# Minibinder edits against a Vibrio AraC family regulator

The target is an AraC family transcriptional regulator from Vibrio sp. EA2, or possibly one domain of it.

Target sequence: SLTTVEMALPYPTDKRLIQICHLLQDQPASRQSIDEWGKRVGLTGRSVSRLFMNQTGMTFQKWRQRVRLLHALSLLLKPEPIAQVAYQCGYDSLSAFNQAFKLQFGCTASQLPLTLMQL

Starting minibinder: MEKLKELKRKQLEAAKDNPSLRDFINILIDIAEDEFKDSTEEENEYILKIVGSFLSFQIKRSQQ

The predicted pose of the binder on its target:
């Protein structure tokens, strides 16, 4: 069967969108809007949204969410409070972070530290 | 280190028929290797436990 863990980050081919992808990966907690990201490369947010979907097969927001969740994995290798991890990944609440994490990985991030941090 | 390399080998064998899970194993192990570069032995054991347990969970989940 197909994996329940889908973490692929398909890259766009347009150089301007590639630049946005690199910036998103460098700043996973950034709360800049799609319009603000577009402005950096001379595109409207609508153009970024359309081109991103056409070239990657996923929405800009879903792509950004995956980047944030990959960043969360690296942070969770350290014994940090989960609320702090959520904040460092750009989420406004632990509840939103746990929901996104559970949809991706099959468990909440809060369950992960309890299961793995029995040290 | 040897323990992380052995964990990778075992988990990739368990996921031999699941390309997406193999990709995830490689991603998480790469993250763990980066943390090993600047970590103490105690921190390395902690990382191994987290990564090993999480990968085992994902493999079991994929078999359901």
């Amino acid at each position: 069967s197909l994996t329940t863990v889908e973490m692929a980050l398909p890259y766009p081919t347009d150089k301007r969108l590639i630049q946005i992808c690199h910036l998103l990966q460098d700043q996973p907690a950034s709360r800049q809007s799609i319009d603000e990201w577009g402005k950096r490369v001379g595109l409207t947010g609508r153009s970024v949204s359309r081109l991103f979907m056409n070239q990657t097969g996923m929405t800009f927001q879903k792509w950004r969410q995956r980047v944030r969740l990959l960043h969360a994995l690296s942070l969770l290798l350290k014994p940090e409070p989960i609320a702090q991890v959520a904040y460092q990944c750009g989420y406004d609440s632990l509840s939103a972070f746990n929901q996104a994490f559970k949809l991706q990985f099959g468990c909440t991030a809060s369950q992960l530290p309890l299961t793995l941090m029995q040290l | 280190m040897e323990k992380l390399k052995e964990l990778k080998r075992k988990q990739l064998e368990a996921a031999k028929d699941n390309p997406s899970l193999r990709d995830f194993i490689n991603i998480l192990i790469d993250i763990a290797e980066d943390e090993f570069k600047d970590s103490t032995e105690e921190e390395n054991e902690y990382i191994l436990k987290i990564v090993g347990s999480f990968l085992s969970f994902q493999i079991k989940r994929s078999q359901q």

Every structure here is predicted, and every binding outcome is computed from those structures rather than measured.

## The target's N-terminus and L77

In the first step, the binder is modified through S62->P, and its predicted affinity falls sharply. The comparison is always with the template, the best design so far, here the starting sequence. Binder S62, in helix 3, makes a backbone hydrogen bond to target S1, whereas the proline variant cannot be placed reliably on the target. Proline lacks an amide hydrogen and distorts helices, so it may disturb this end of the interface.

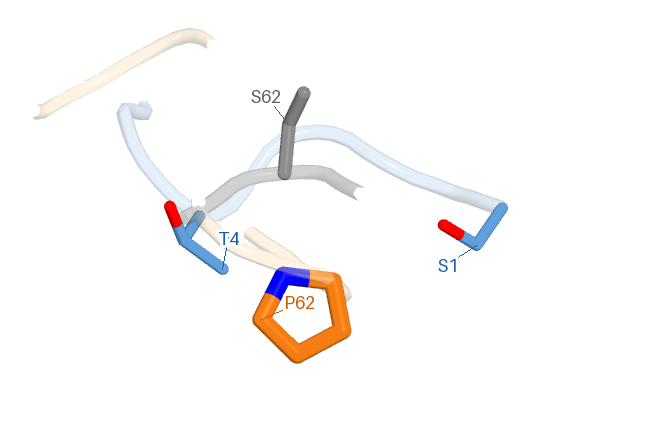
S62->P laid onto the template's pose near target S1 and T4, with the old side chain gray, the new one orange and target residues blue. These views use one predicted model apiece and draw its polar contacts as dashes; the discussion ignores those that don't recur across predictions.

The S20->Y variant is predicted to bind less avidly than the template. Binder S20, in helix 2, hydrogen-bonds to target E6; tyrosine instead lies against target T4 and E6. Elsewhere, binder S53 shifts from target L116 to P113, and binder F54 reaches target F101. The added packing apparently does not make up for the lost bond.

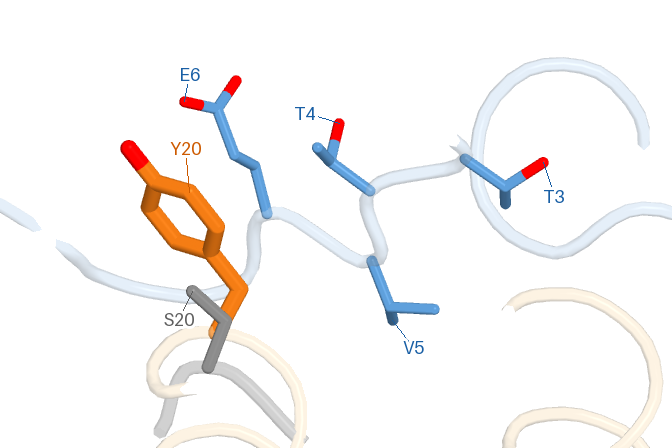
S20->Y beside target T3, T4, V5 and E6.

With A32->K, predicted binding comes out far weaker than for the template. Binder A32, in helix 2, only grazes target L77, and the variant has no dependable bound structure. A long, charged side chain may be hard to accommodate beside that leucine.

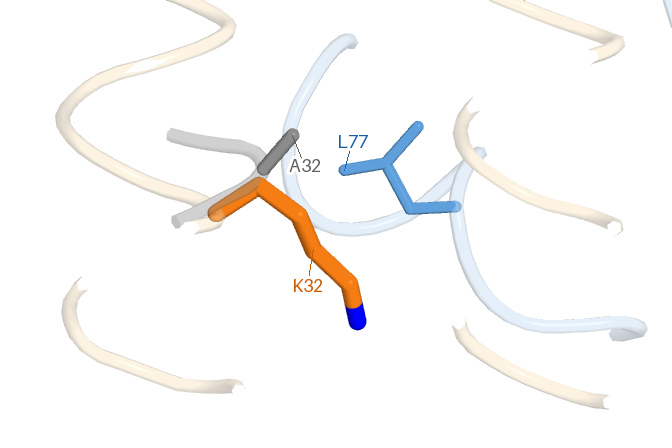
A32->K laid onto the template's pose near target L77.

The L21->F variant is predicted to be a much weaker binder than the template. Binder L21, in helix 2, has no consistent contact with the target, yet phenylalanine leaves the binding mode uncertain. The contacts do not explain this, though the ring might upset the binder's own packing.

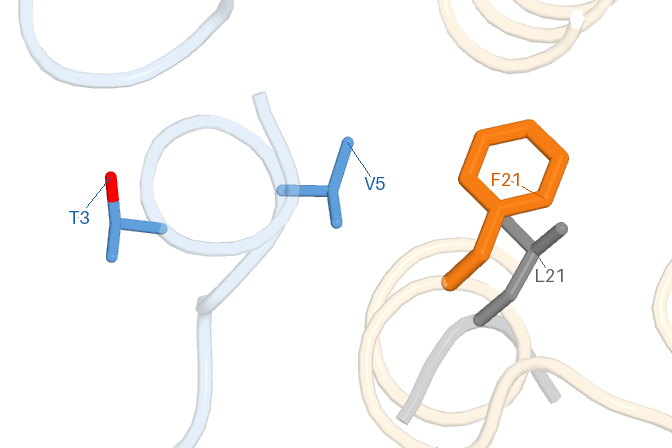
L21->F near target T3 and V5.

## Helices 2 and 3 along the hydrophobic face

Under S53->V/Q58->R, modelled binding is worse. Both positions are in binder helix 3. Valine extends the contact at 53 from target L116 to L112 and T115 as well. Binder Q58 rests against target V5 and hydrogen-bonds to the backbone of target F105, but arginine merely brushes F105. Binder I31 and F54 gain contacts, while F24, F57 and R61 lose some. The missing hydrogen bond is a plausible cause, although this step cannot separate the two edits.

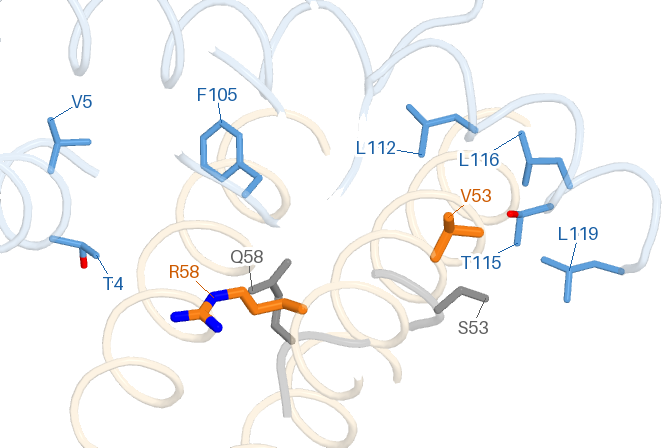
S53->V/Q58->R with target V5, F105, L112, T115 and L116.

The Y46->F substitution greatly reduces predicted affinity. Binder Y46, in helix 3, covers target L77, K78 and P79, and with phenylalanine no convincing complex emerges. Only a hydroxyl is removed. That polar tip may suit a site where helix gives way to loop, but no hydrogen bond is seen that would account for the loss.

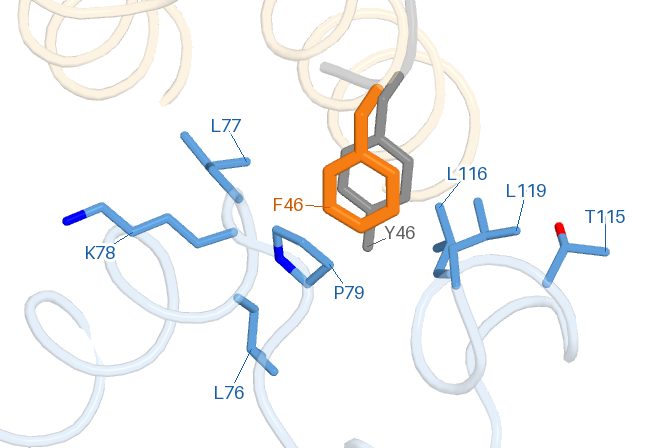
Y46->F beside target L77, K78 and P79.

Through F57->K, the binder's computed affinity drops steeply. Binder F57, in helix 3, lies over target loop residues G106 and C107; the lysine variant finds no reliable placement. Glycine leaves the backbone exposed, which probably suits a flat ring better than a flexible, charged chain.

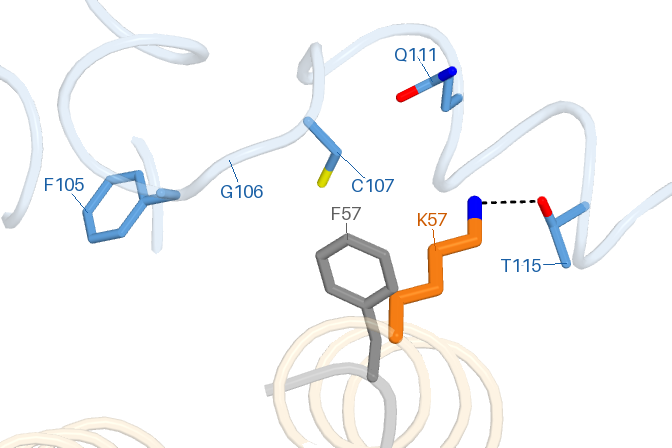
F57->K near target F105, G106 and C107.

The A32->R variant is expected to bind far less avidly than the template. As with lysine, alanine's light touch on target L77 gives way to an uncertain complex. Both replacements are long and positive, so size, charge or both could be responsible.

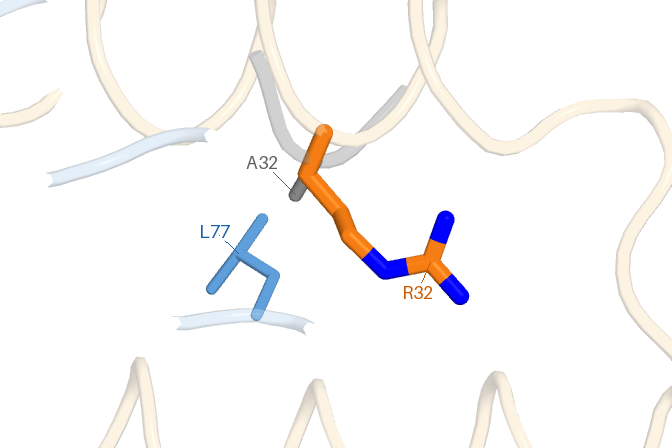
A32->R laid onto the template's pose near target L77.

With F57->S, modelled binding comes out weaker than for the template. Serine keeps no steady hold on the target, leaving the contacts with target G106 and C107 unreplaced. Together with the lysine result, this suggests that the loop rewards a broad nonpolar side chain.

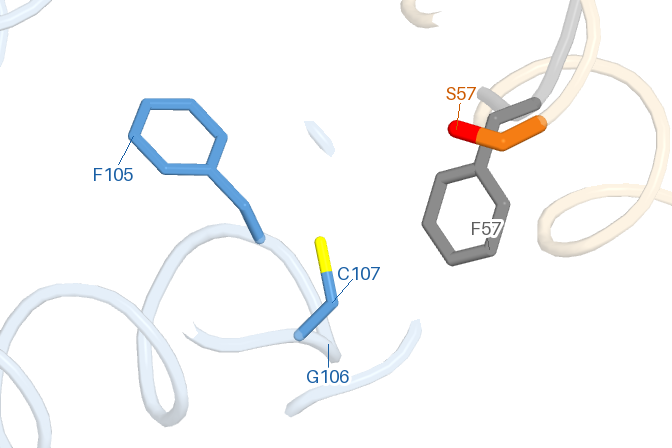
F57->S near target F105, G106 and C107.

The E35->H/Y46->F variant is computed to be a far weaker binder than the template. Binder E35, in helix 2, and Y46 both lean on target L77, and the variant's position on the target is unresolved. Since Y46->F does the same alone, we learn little about histidine except that it offers no rescue.

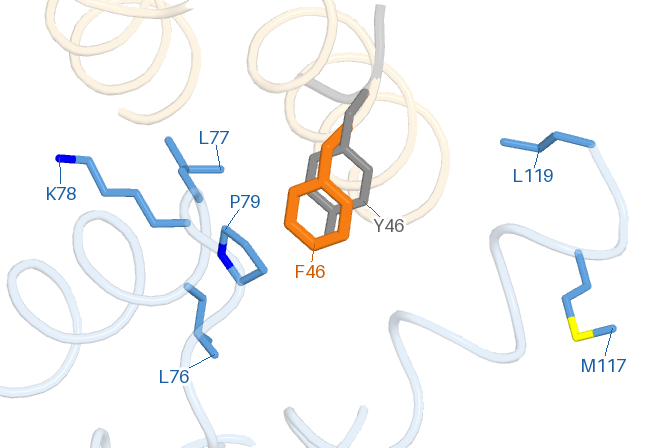
The Y46->F edit of this pair, beside target L77, K78 and P79.

Under I50->V, predicted binding is better. Valine, in binder helix 3, retains isoleucine's contacts with target L77 and L116, and binder F54 now also meets target F101. Removing one carbon may let the helix settle more closely while keeping the site hydrophobic. This variant becomes the template.

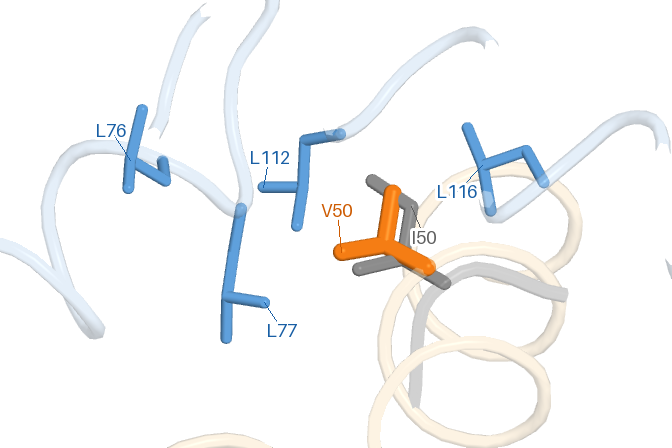
I50->V among target L76, L77, L112 and L116.

## Polar positions around the hydrophobic face

The S20->T substitution strongly reduces modelled affinity. Threonine touches target E6 but does not reproduce serine's hydrogen bond, despite having a hydroxyl. Contacts also disappear between binder F24 and target V5, binder S53 and target L119, and binder R61 and target T3. In this template, the added methyl group may shift how the binder sits against the target's N-terminal loop.

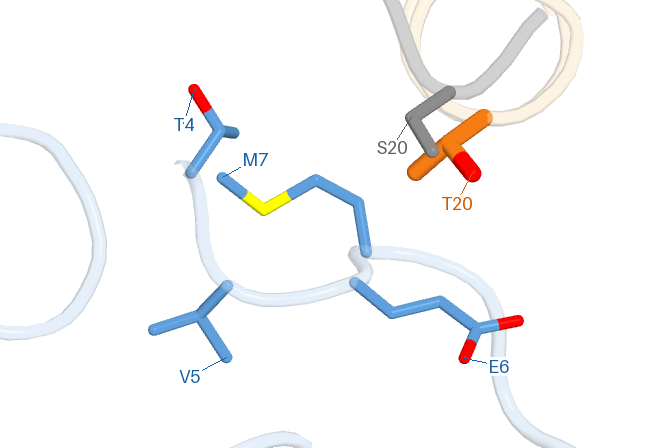
S20->T beside target T4, V5, E6 and M7.

Through Q58->L, the binder's predicted affinity falls a long way. Leucine cannot hydrogen-bond to the backbone of target F105 and scarcely reaches that residue. Binder E35, S53 and F57 also lose their respective contacts with target L77, L119 and G106. Glutamine's amide seems to help hold the wider interface in register.

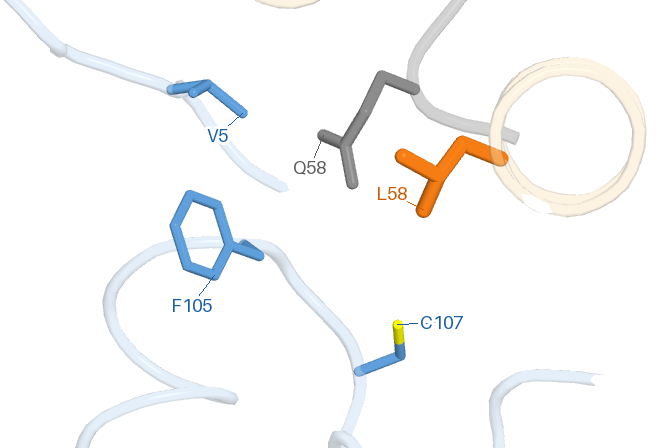
Q58->L near target V5, F105 and C107.

The N44->Q variant is predicted to bind more avidly than the template. Neither residue, in binder helix 3, makes a lasting contact with the target, so the interface offers no explanation. Glutamine generally favors helices more than asparagine does, and it may steady the binder. The template now carries N44->Q/I50->V.

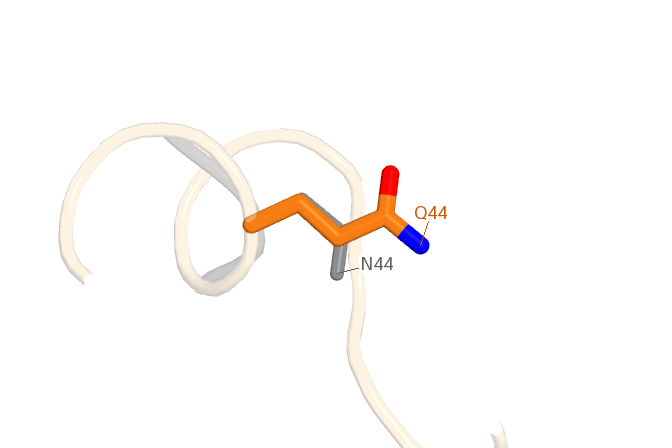
N44->Q, with no target residue close enough to be drawn.

With S53->A, computed binding comes out about equal to the template's. Binder S53 touches target T115 in this template, and alanine touches target L116 instead. One small contact replaces another, suggesting that the hydroxyl contributes little. The template keeps serine.

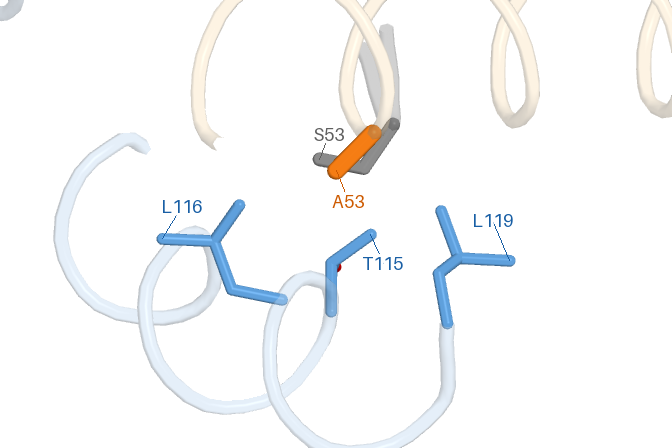
S53->A near target T115, L116 and L119.

## The L73 and L77 patch and the target's loops

The V50->Y/V51->Y variant is predicted to be a much weaker binder than the template. In binder helix 3, position 50 trades target L77 and L116 for L76 and L112. Binder V51 hardly meets target L77, whereas Y51 presses against it and hydrogen-bonds to the backbone of target L73. Binder Q58 also gains packing with target F105. New contacts need not mean a better fit: two large rings probably crowd this patch, though neither is tested alone.

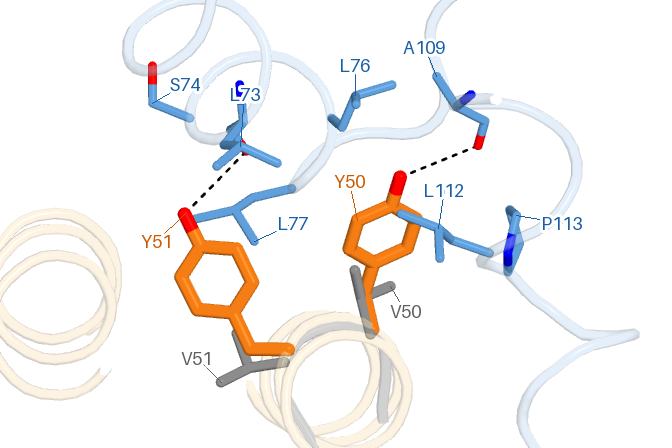
V50->Y/V51->Y among target L73, L76, L77 and L112.

Under R61->S, modelled binding is worse. Binder R61, in helix 3, stretches across target T3, F105 and G106, while serine makes no stable contact. Arginine appears to serve through its reach and packing surface, since it forms no salt bridge with the target here.

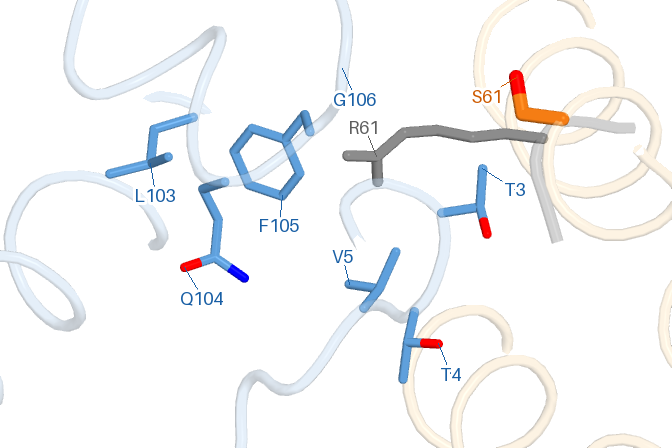
R61->S near target T3, F105 and G106.

The S20->T/L28->F substitutions greatly enhance predicted affinity. In binder helix 2, phenylalanine keeps leucine's contact with target L73 and extends to L77. Threonine exchanges the hydrogen bond to target E6 for packing against T4 and E6, and binder N18, in the preceding loop, gains a hydrogen bond to target T4.

S20->T alone was strongly unfavorable on an earlier template, so its effect may depend on its surroundings. The ring may fill the leucine patch and seat helix 2 in a way that accommodates threonine. L28->F is not tested alone, however, so the gain belongs to the pair, and both edits enter the template.

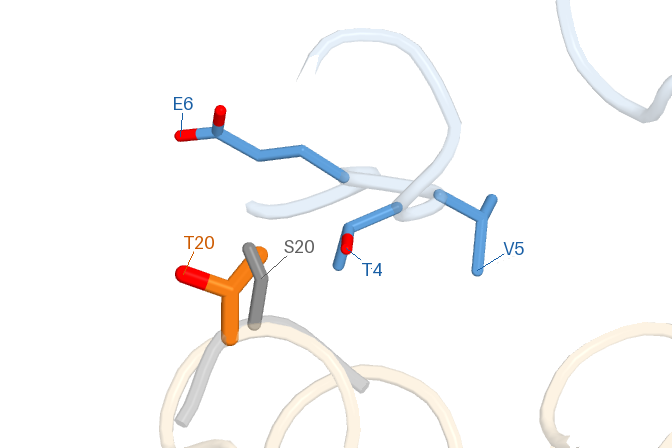
The S20->T edit of this pair, beside target T4, V5 and E6.

Through Q58->H, the binder's computed affinity falls markedly. Histidine lies against target F105 but loses both the bond to its backbone and the contact with target V5. Binder N18 and T20 let go of target T4, and binder F57 leaves target G106. Arginine, leucine and histidine all miss the same hydrogen bond, suggesting that glutamine's length and amide geometry matter more than polarity alone.

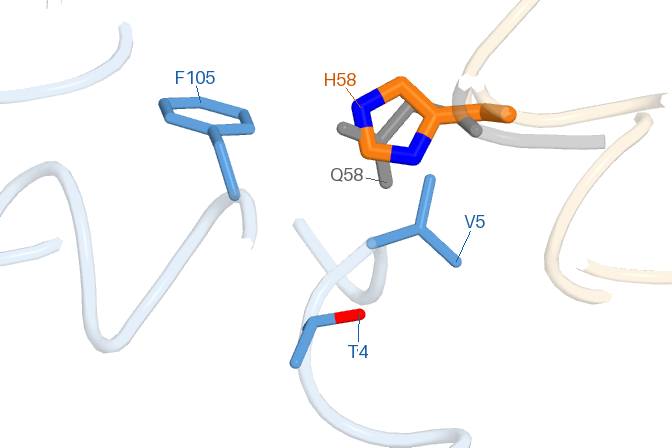
Q58->H near target T4, V5 and F105.

## What the target wants from a binder

The best design carries S20->T/L28->F/N44->Q/I50->V. It is predicted to bind far better than the starting design, with a confidently modelled interface.

Its sequence: MEKLKELKRKQLEAAKDNPTLRDFINIFIDIAEDEFKDSTEEEQEYILKVVGSFLSFQIKRSQQ

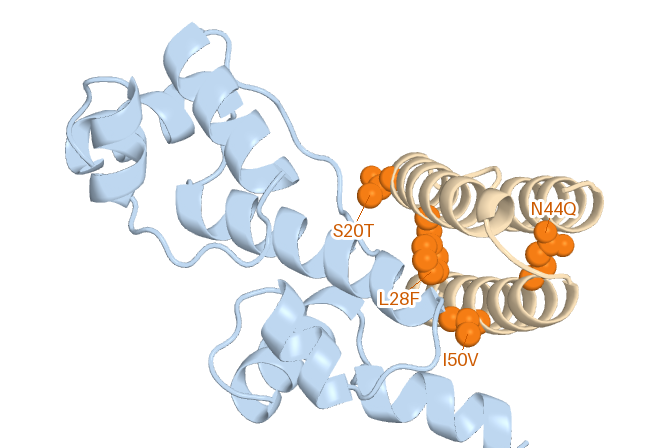
The whole final complex, with the target pale blue, the binder pale orange and side chains that differ from the start as orange spheres.

The predictions favor a hydrophobic center that fits closely. Binder F24 covers target V5, M7, L73 and F105, and binder F54 meets target L73, F101, F105 and L112, although neither position is varied. Binder F28, I47 and V50 gather around target L77. Valine is preferred to isoleucine at 50, and phenylalanine at 28 is supported together with threonine at 20.

At one edge, the models favor binder Y46 over target L77, K78 and P79, hydroxyl included, with binder E35 forming a salt bridge to that lysine. At the other, they favor an aromatic ring at 57 over target G106 and C107, glutamine at 58 for the backbone of target F105, and the long reach of arginine at 61. Binder N18 and T20 engage target T4. Away from the target, glutamine is preferred to asparagine at 44, while serine and alanine serve about equally at the peripheral position 53.

The predictions argue against long, positive side chains at binder position 32, phenylalanine at 21 or 46, paired tyrosines at 50 and 51, and proline at 62. They also disfavor tyrosine at 20, or threonine there without its partner edit, and every replacement tried at 57, 58 and 61.